Client: My target is a barstar domain-containing protein from Streptomycetaceae, barstar being the inhibitor of the ribonuclease barnase. The site spans helices and neighboring loops, and the binder is a nanobody, numbered sequentially along its chain.

Target: MTATTVLDLQGVTTKSAFMERCAEQLRLPGWFGRNWDALYDCLTDLPDPERGGLRLVVRGWRDFAAAEPGEWRTARRVLAEAEAFHDPAVLPLRVVLEEPTNDPS

Starting nanobody: EVQLVESGGGLVQPGGSLRLSCAASGFLFSLYGMSWVRQAPGKGLEWVADILRGGDRAYYVDSVKGRFTISRDNAKKSLYLQMNSLRAEDTAVYYCARGYQQGGDVSAYSHRGQGTLVTVSS

Consultant: All structures and binding effects here are predictions, and nothing is measured. At the start, the nanobody's CDR1 lies against target Pro49 and Asp45, CDR2 covers target Trp31, Asp41 and Asp45, and CDR3 follows the target loop around Pro29.

Client: Binder Tyr59 rests on target Trp31 and hydrogen-bonds to target Asp41. How does Y59F change binding?

Consultant: It leaves predicted binding about as is, so the start remains the current lead. Phenylalanine keeps the Trp31 contact but lacks the hydroxyl, suggesting that this hydrogen bond adds little.

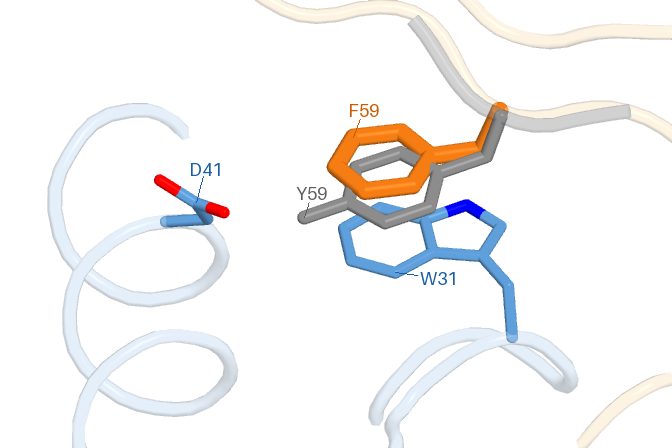
Y59F beside target Trp31 and Asp41, with the old side chain gray, the new one orange and target residues blue. These views use one predicted model apiece and draw its polar contacts as dashes; the description keeps to bonds found in a majority of the models.

Client: Binder Tyr32 sits against target Pro49. Is Y32I expected to enhance or reduce affinity?

Consultant: Neither is expected, and tyrosine stays. Isoleucine also meets Pro49, which apparently needs no aromatic partner. Binder Arg98 gains a salt bridge to target Asp48, without evident benefit.

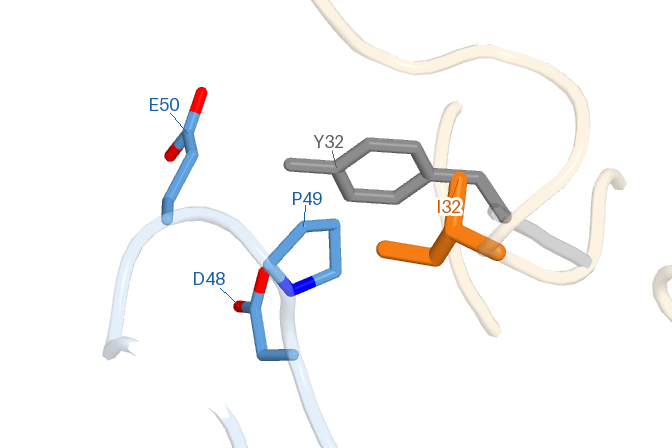
Y32I with target Asp48, Pro49 and Glu50.

Client: In CDR3, Gln102 only grazes target Arg27 and Leu28. Is Q102R predicted to be the better binder?

Consultant: Yes, predicted better, and it becomes the current lead. Arginine adds only faint contacts with target Leu26 and Leu46, which hardly explain the gain. Its positive charge may suit this acidic site.

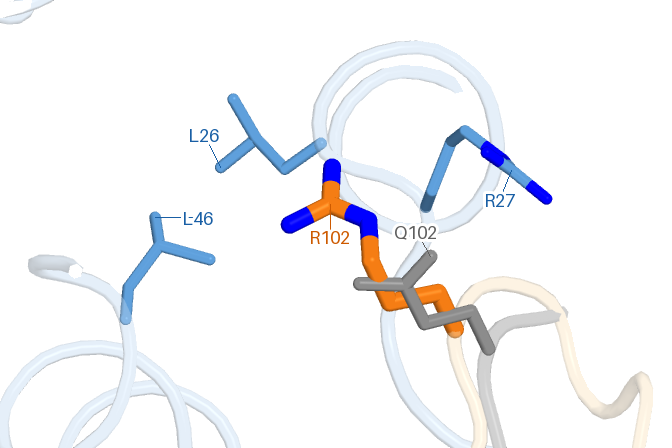
Q102R near target Leu26, Arg27 and Leu46.

Client: Binder Gln101 brushes the target loop from Leu28 to Trp31. Will Q101F make the nanobody engage more strongly?

Consultant: No, far less strongly in the prediction. The ring skims target Pro29 and Gly30, and binder Gly103 loses its backbone hydrogen bond with target Arg27. In these surroundings, the ring probably displaces CDR3.

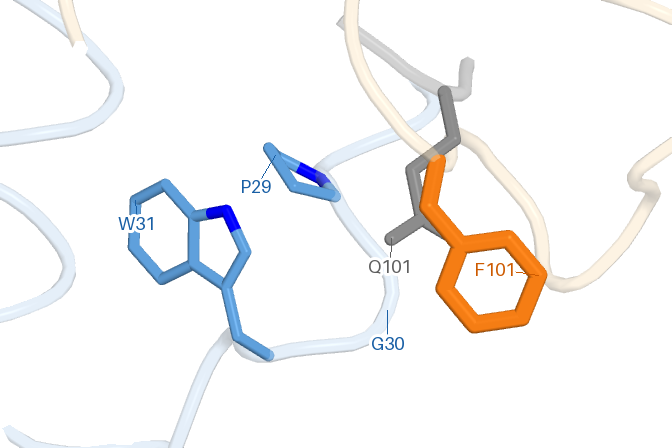
Q101F with target Pro29, Gly30 and Trp31.

Client: Binder Leu28 has no lasting target contact, while binder Tyr100 lies against target Pro29 and Asp45. What does L28T/Y100W do to binding?

Consultant: It boosts predicted binding, and both substitutions join the current lead. Tryptophan keeps those contacts and adds target Trp31, Cys42 and Leu46, while the threonine stays out of contact. The larger ring plausibly fills the space better, though neither substitution is assessed alone.

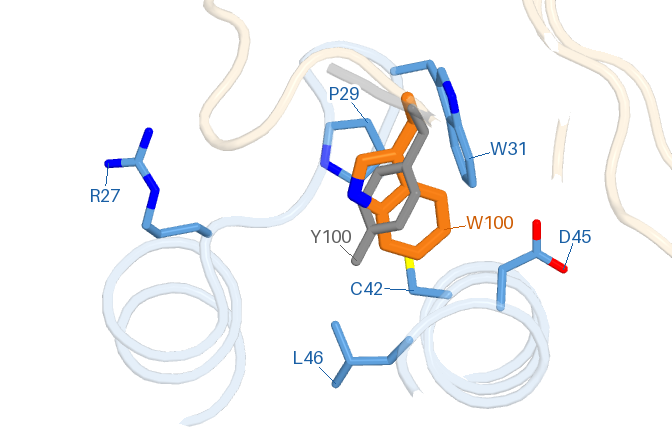
Y100W among target Arg27, Pro29, Trp31, Cys42, Asp45 and Leu46.

Client: Binder Gln101 now rests on target Pro29. Is Q101F expected to be affinity-enhancing or affinity-reducing here?

Consultant: Expected to be reducing. Phenylalanine makes only glancing contact with target Pro29 and Gly30, and binder Arg102 and Gly103 lose backbone hydrogen bonds to target Arg27. The ring seems to fit poorly beside a bulky aromatic at position 100.

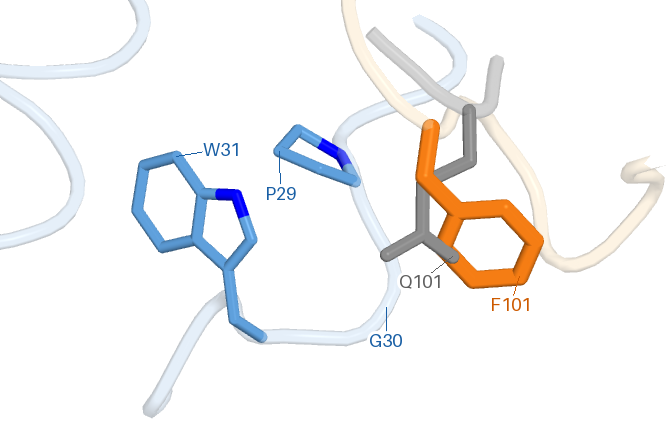
Q101F beside target Pro29, Gly30 and Trp31.

Client: Binder Arg98 forms a salt bridge with target Glu50, and binder Gln101 meets target Pro29. Is R98H/Q101G predicted to bind better?

Consultant: No, predicted far worse. Both new residues scarcely reach the target, and binder Arg53 loses its hold on target Thr44 and Asp45. The missing salt bridge, a floppier CDR3 or both could be responsible.

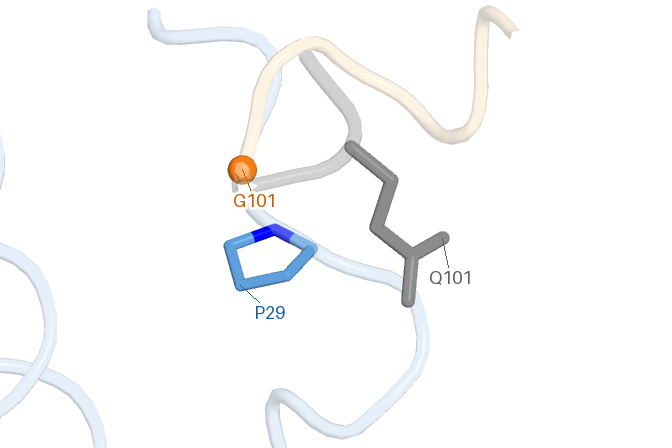
Q101G near target Pro29, with the old binder laid onto the new pose.

Client: Binder Arg102 now lies along target Arg27 and bonds to it through the backbone. Will reverting it, R102Q, strengthen engagement?

Consultant: No, the modelled strength is about the same, and arginine stays. Glutamine keeps both interactions, although binder Leu52 slips off target Trp31. Arginine's earlier advantage apparently depends on its neighbors.

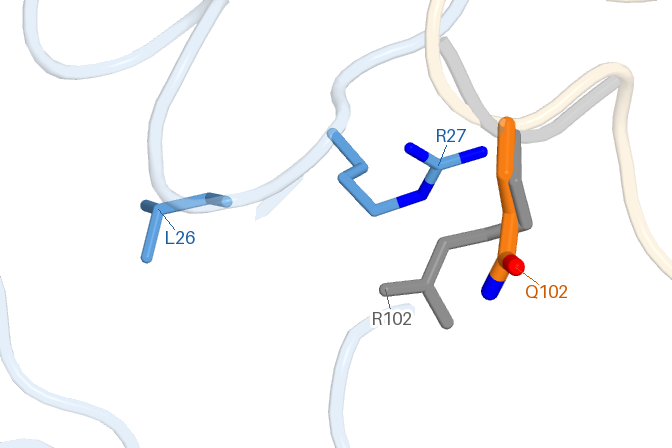
R102Q with target Leu26 and Arg27.

Client: Binder Gln101 contacts target Pro29, and binder Gly104 skims the same loop. How does Q101Y/G104D affect binding?

Consultant: It erodes predicted binding. Tyrosine only grazes Pro29, and aspartate finds no steady partner. Binder Trp100 gains a hydrogen bond to target Asp45, but binder Arg53 and Arg102 each lose one. Ring bulk or added negative charge near an acidic site may be the cause.

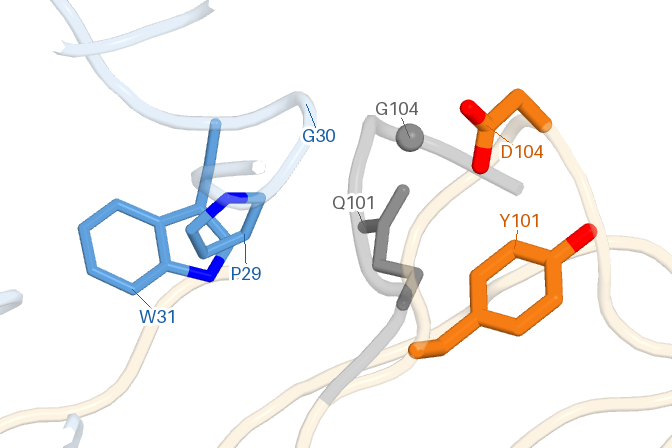
Q101Y/G104D with target Pro29, Gly30 and Trp31.

Client: In CDR1, the Gly33 backbone hydrogen-bonds to target Asp45. Should I expect G33I to raise or lower affinity?

Consultant: Expect it to lower affinity sharply. Isoleucine presses against Asp45, and the backbone bonds to that residue from binder positions 33 and 53 both disappear. A side chain here probably blocks close approach.

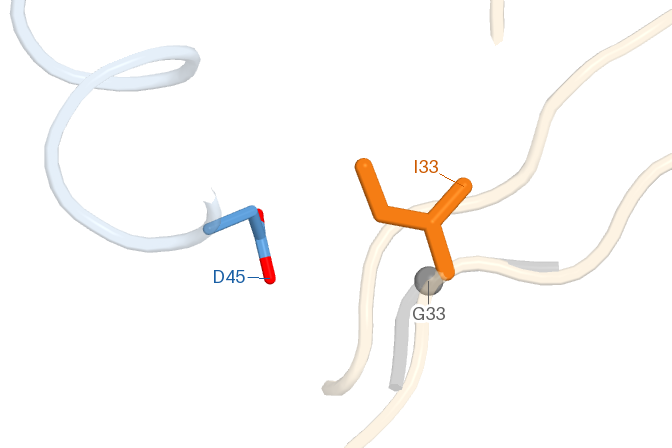
G33I beside target Asp45.

Client: Is G33Q, which puts a polar residue at that same Asp45 contact, predicted to bind better than the current lead?

Consultant: No, predicted worse. Glutamine hardly touches target Asp45, and the backbone bond is again lost. Polarity seems no replacement for glycine's small size.

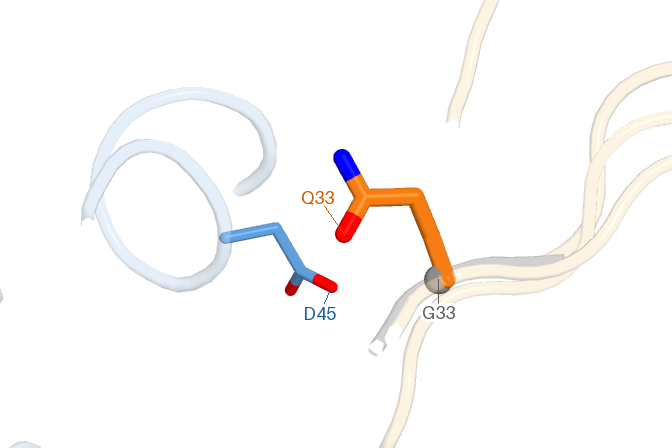
G33Q beside target Asp45.

Client: In CDR2, Arg53 bonds to the backbone of target Thr44, Asp45 and Pro47 and forms a salt bridge with Asp45. Binder Arg102 contacts target Arg27. Will R53H/R102K engage more strongly?

Consultant: No, about as strongly by prediction, so neither is kept. Histidine still hydrogen-bonds to Asp45, lysine preserves the Arg27 contacts, and binder Tyr32 gains a bond to target Asp48. These may offset what is lost.

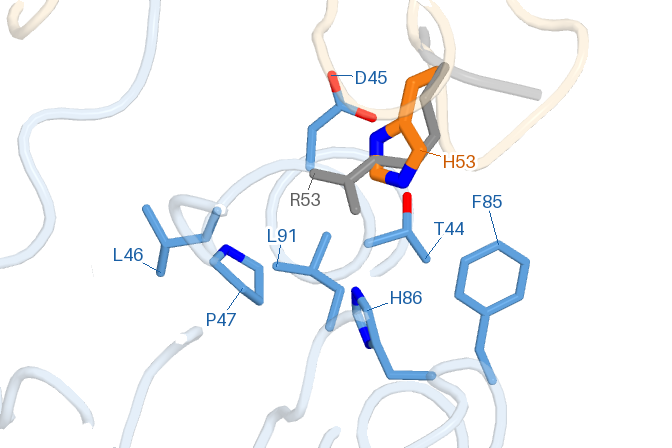
R53H among target Thr44, Asp45, Leu46, Pro47, Phe85, His86 and Leu91.

Client: Binder Leu31 nestles against target Pro49 and Val90, while binder Gly33 bonds to target Asp45. What is the effect of L31M/G33P?

Consultant: It weakens computed binding. Methionine additionally reaches target Leu91, but proline touches Asp45 without the hydrogen bond. Proline has no backbone NH to donate, making it the likelier cause, though the pair leaves that open.

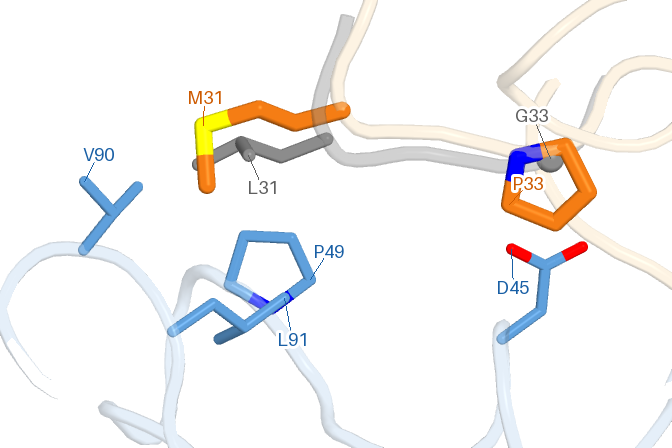
L31M/G33P with target Asp45, Pro49, Val90 and Leu91.

Client: Back to binder Arg53 and its bonds around target Asp45: is R53Q expected to enhance or reduce affinity?

Consultant: Expected to do neither, and the current lead stands. Glutamine retains only the bond to the backbone of target Thr44. Arginine's network may be worth less than it looks, since polar contacts compete with water.

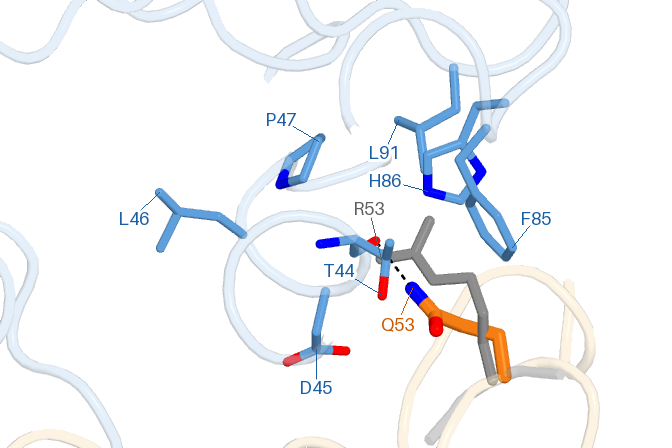
R53Q among target Thr44, Asp45, Leu46, Pro47, Phe85, His86 and Leu91.

Client: Binder Leu52 touches target Trp31, Asp41 and Asp45, and binder Arg102 bonds to target Arg27. Is L52F/R102K the better binder in the predictions?

Consultant: No, it is predicted worse. Phenylalanine loses the Asp45 contact, binder positions 53 and 102 lose backbone bonds, and binder Trp100 leaves target Leu46. Since lysine is tolerated alongside R53H, crowding by the ring is the more plausible cause.

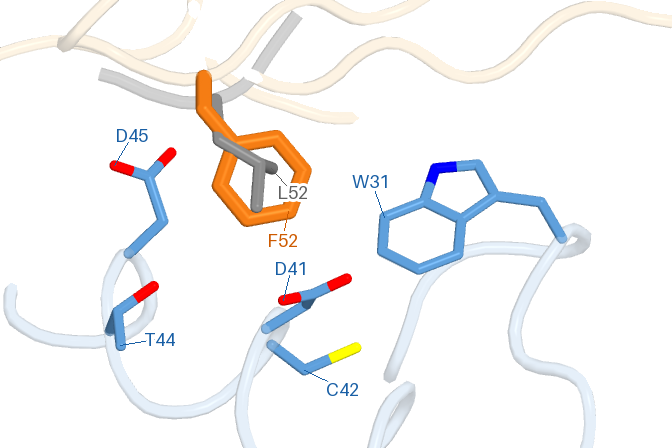
L52F with target Trp31, Asp41, Cys42, Thr44 and Asp45.

Client: Binder Trp100 contacts target Pro29, Trp31, Cys42, Asp45 and Leu46, and binder Gln101 also meets Pro29. Will W100M/Q101F engage the target more strongly?

Consultant: Yes, more strongly as modelled, and this design becomes the current lead. Methionine keeps Trp31 and Asp45, while phenylalanine lies against target Gly30 and pairs with its backbone. Binder Arg102 now forms a salt bridge with Asp45, bonds to its backbone and touches Leu46, although binder Leu52 and Arg53 give up some contacts. Flexible methionine may let CDR3 accommodate a ring that fits poorly beside tyrosine or tryptophan, but W100M is not assessed alone.

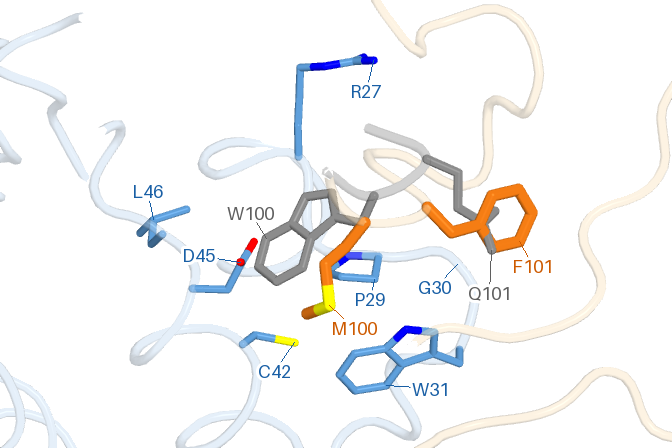
W100M/Q101F among target Arg27, Pro29, Gly30, Trp31, Cys42, Asp45 and Leu46.

Client: Binder Leu31 still sits on target Pro49 and Val90, and binder Asp105 grazes target Arg27. How does L31M/D105W change binding?

Consultant: It erodes predicted binding severely. Methionine again adds target Leu91, but tryptophan has no stable contact. Binder Arg102 trades its Leu46 contact and its bond to the Asp45 backbone for a bond to the backbone of target Arg27, which binder Gly103 releases. Replacing the aspartate may unsettle CDR3, though L31M could contribute.

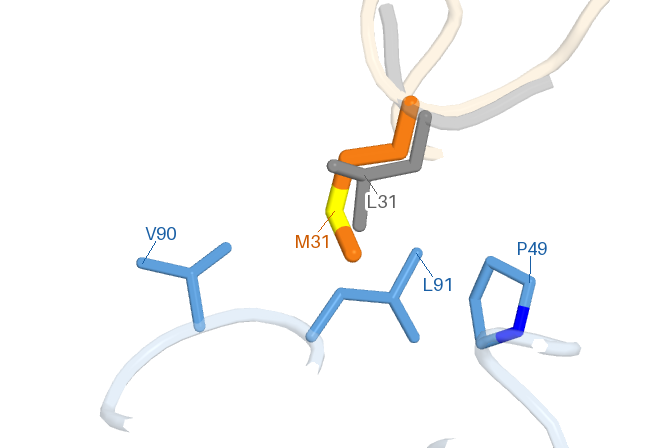
L31M with target Pro49, Val90 and Leu91.

Client: In CDR3, Ala108 lightly touches target Arg27. Is A108D expected to enhance or reduce affinity?

Consultant: Expected to reduce it. Aspartate forms no lasting pair with Arg27. Binder Arg102 again loses target Leu46 and its bond to the Asp45 backbone, and binder Gly103 loses its Arg27 bond, suggesting an indirect effect on loop shape.

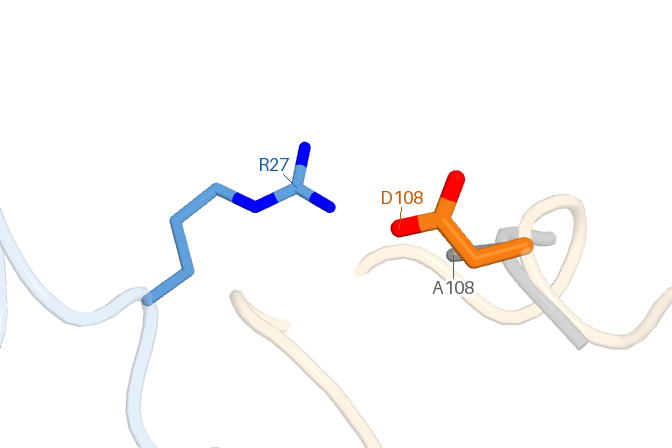
A108D near target Arg27.

Client: Which design ranks highest overall?

Consultant: The one carrying L28T/Y100M/Q101F/Q102R relative to the start. It is predicted to bind far better than the starting nanobody, with a confidently modelled interface.

Its sequence: EVQLVESGGGLVQPGGSLRLSCAASGFTFSLYGMSWVRQAPGKGLEWVADILRGGDRAYYVDSVKGRFTISRDNAKKSLYLQMNSLRAEDTAVYYCARGMFRGGDVSAYSHRGQGTLVTVSS

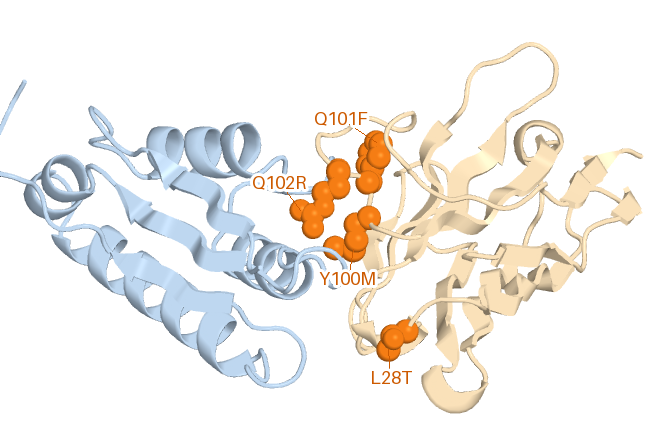
The whole final complex, with the target pale blue, the binder pale orange and side chains that differ from the start as orange spheres.

Client: So what does this target want from a binder?

Consultant: The predictions favor glycine at binder position 33, leaving its backbone free to reach target Asp45. In CDR3 they favor flexible, hydrophobic Met100 together with aromatic Phe101 and positive Arg102, while Gly103 pairs with the backbone of target Arg27 and Leu28. Around these, binder Trp47, Asp50 and an aromatic at 59 hold target Trp31, and binder Leu31 and Tyr32 cover target Pro49. Binder Arg57 and Arg98 complement target Asp41 and Glu50.

Binder positions 32, 53 and 59 tolerate the alternatives considered. The predictions argue against a side chain at 33, an aromatic at 101 beside another at 100, and aspartate at 108. Less certainly, because they come from paired substitutions, they disfavor a ring at 52, aspartate at 104, tryptophan at 105 and the loss of Arg98. Overall, they reward preserving the backbone hydrogen bonds of CDR1 and CDR3 more consistently than adding side-chain bulk.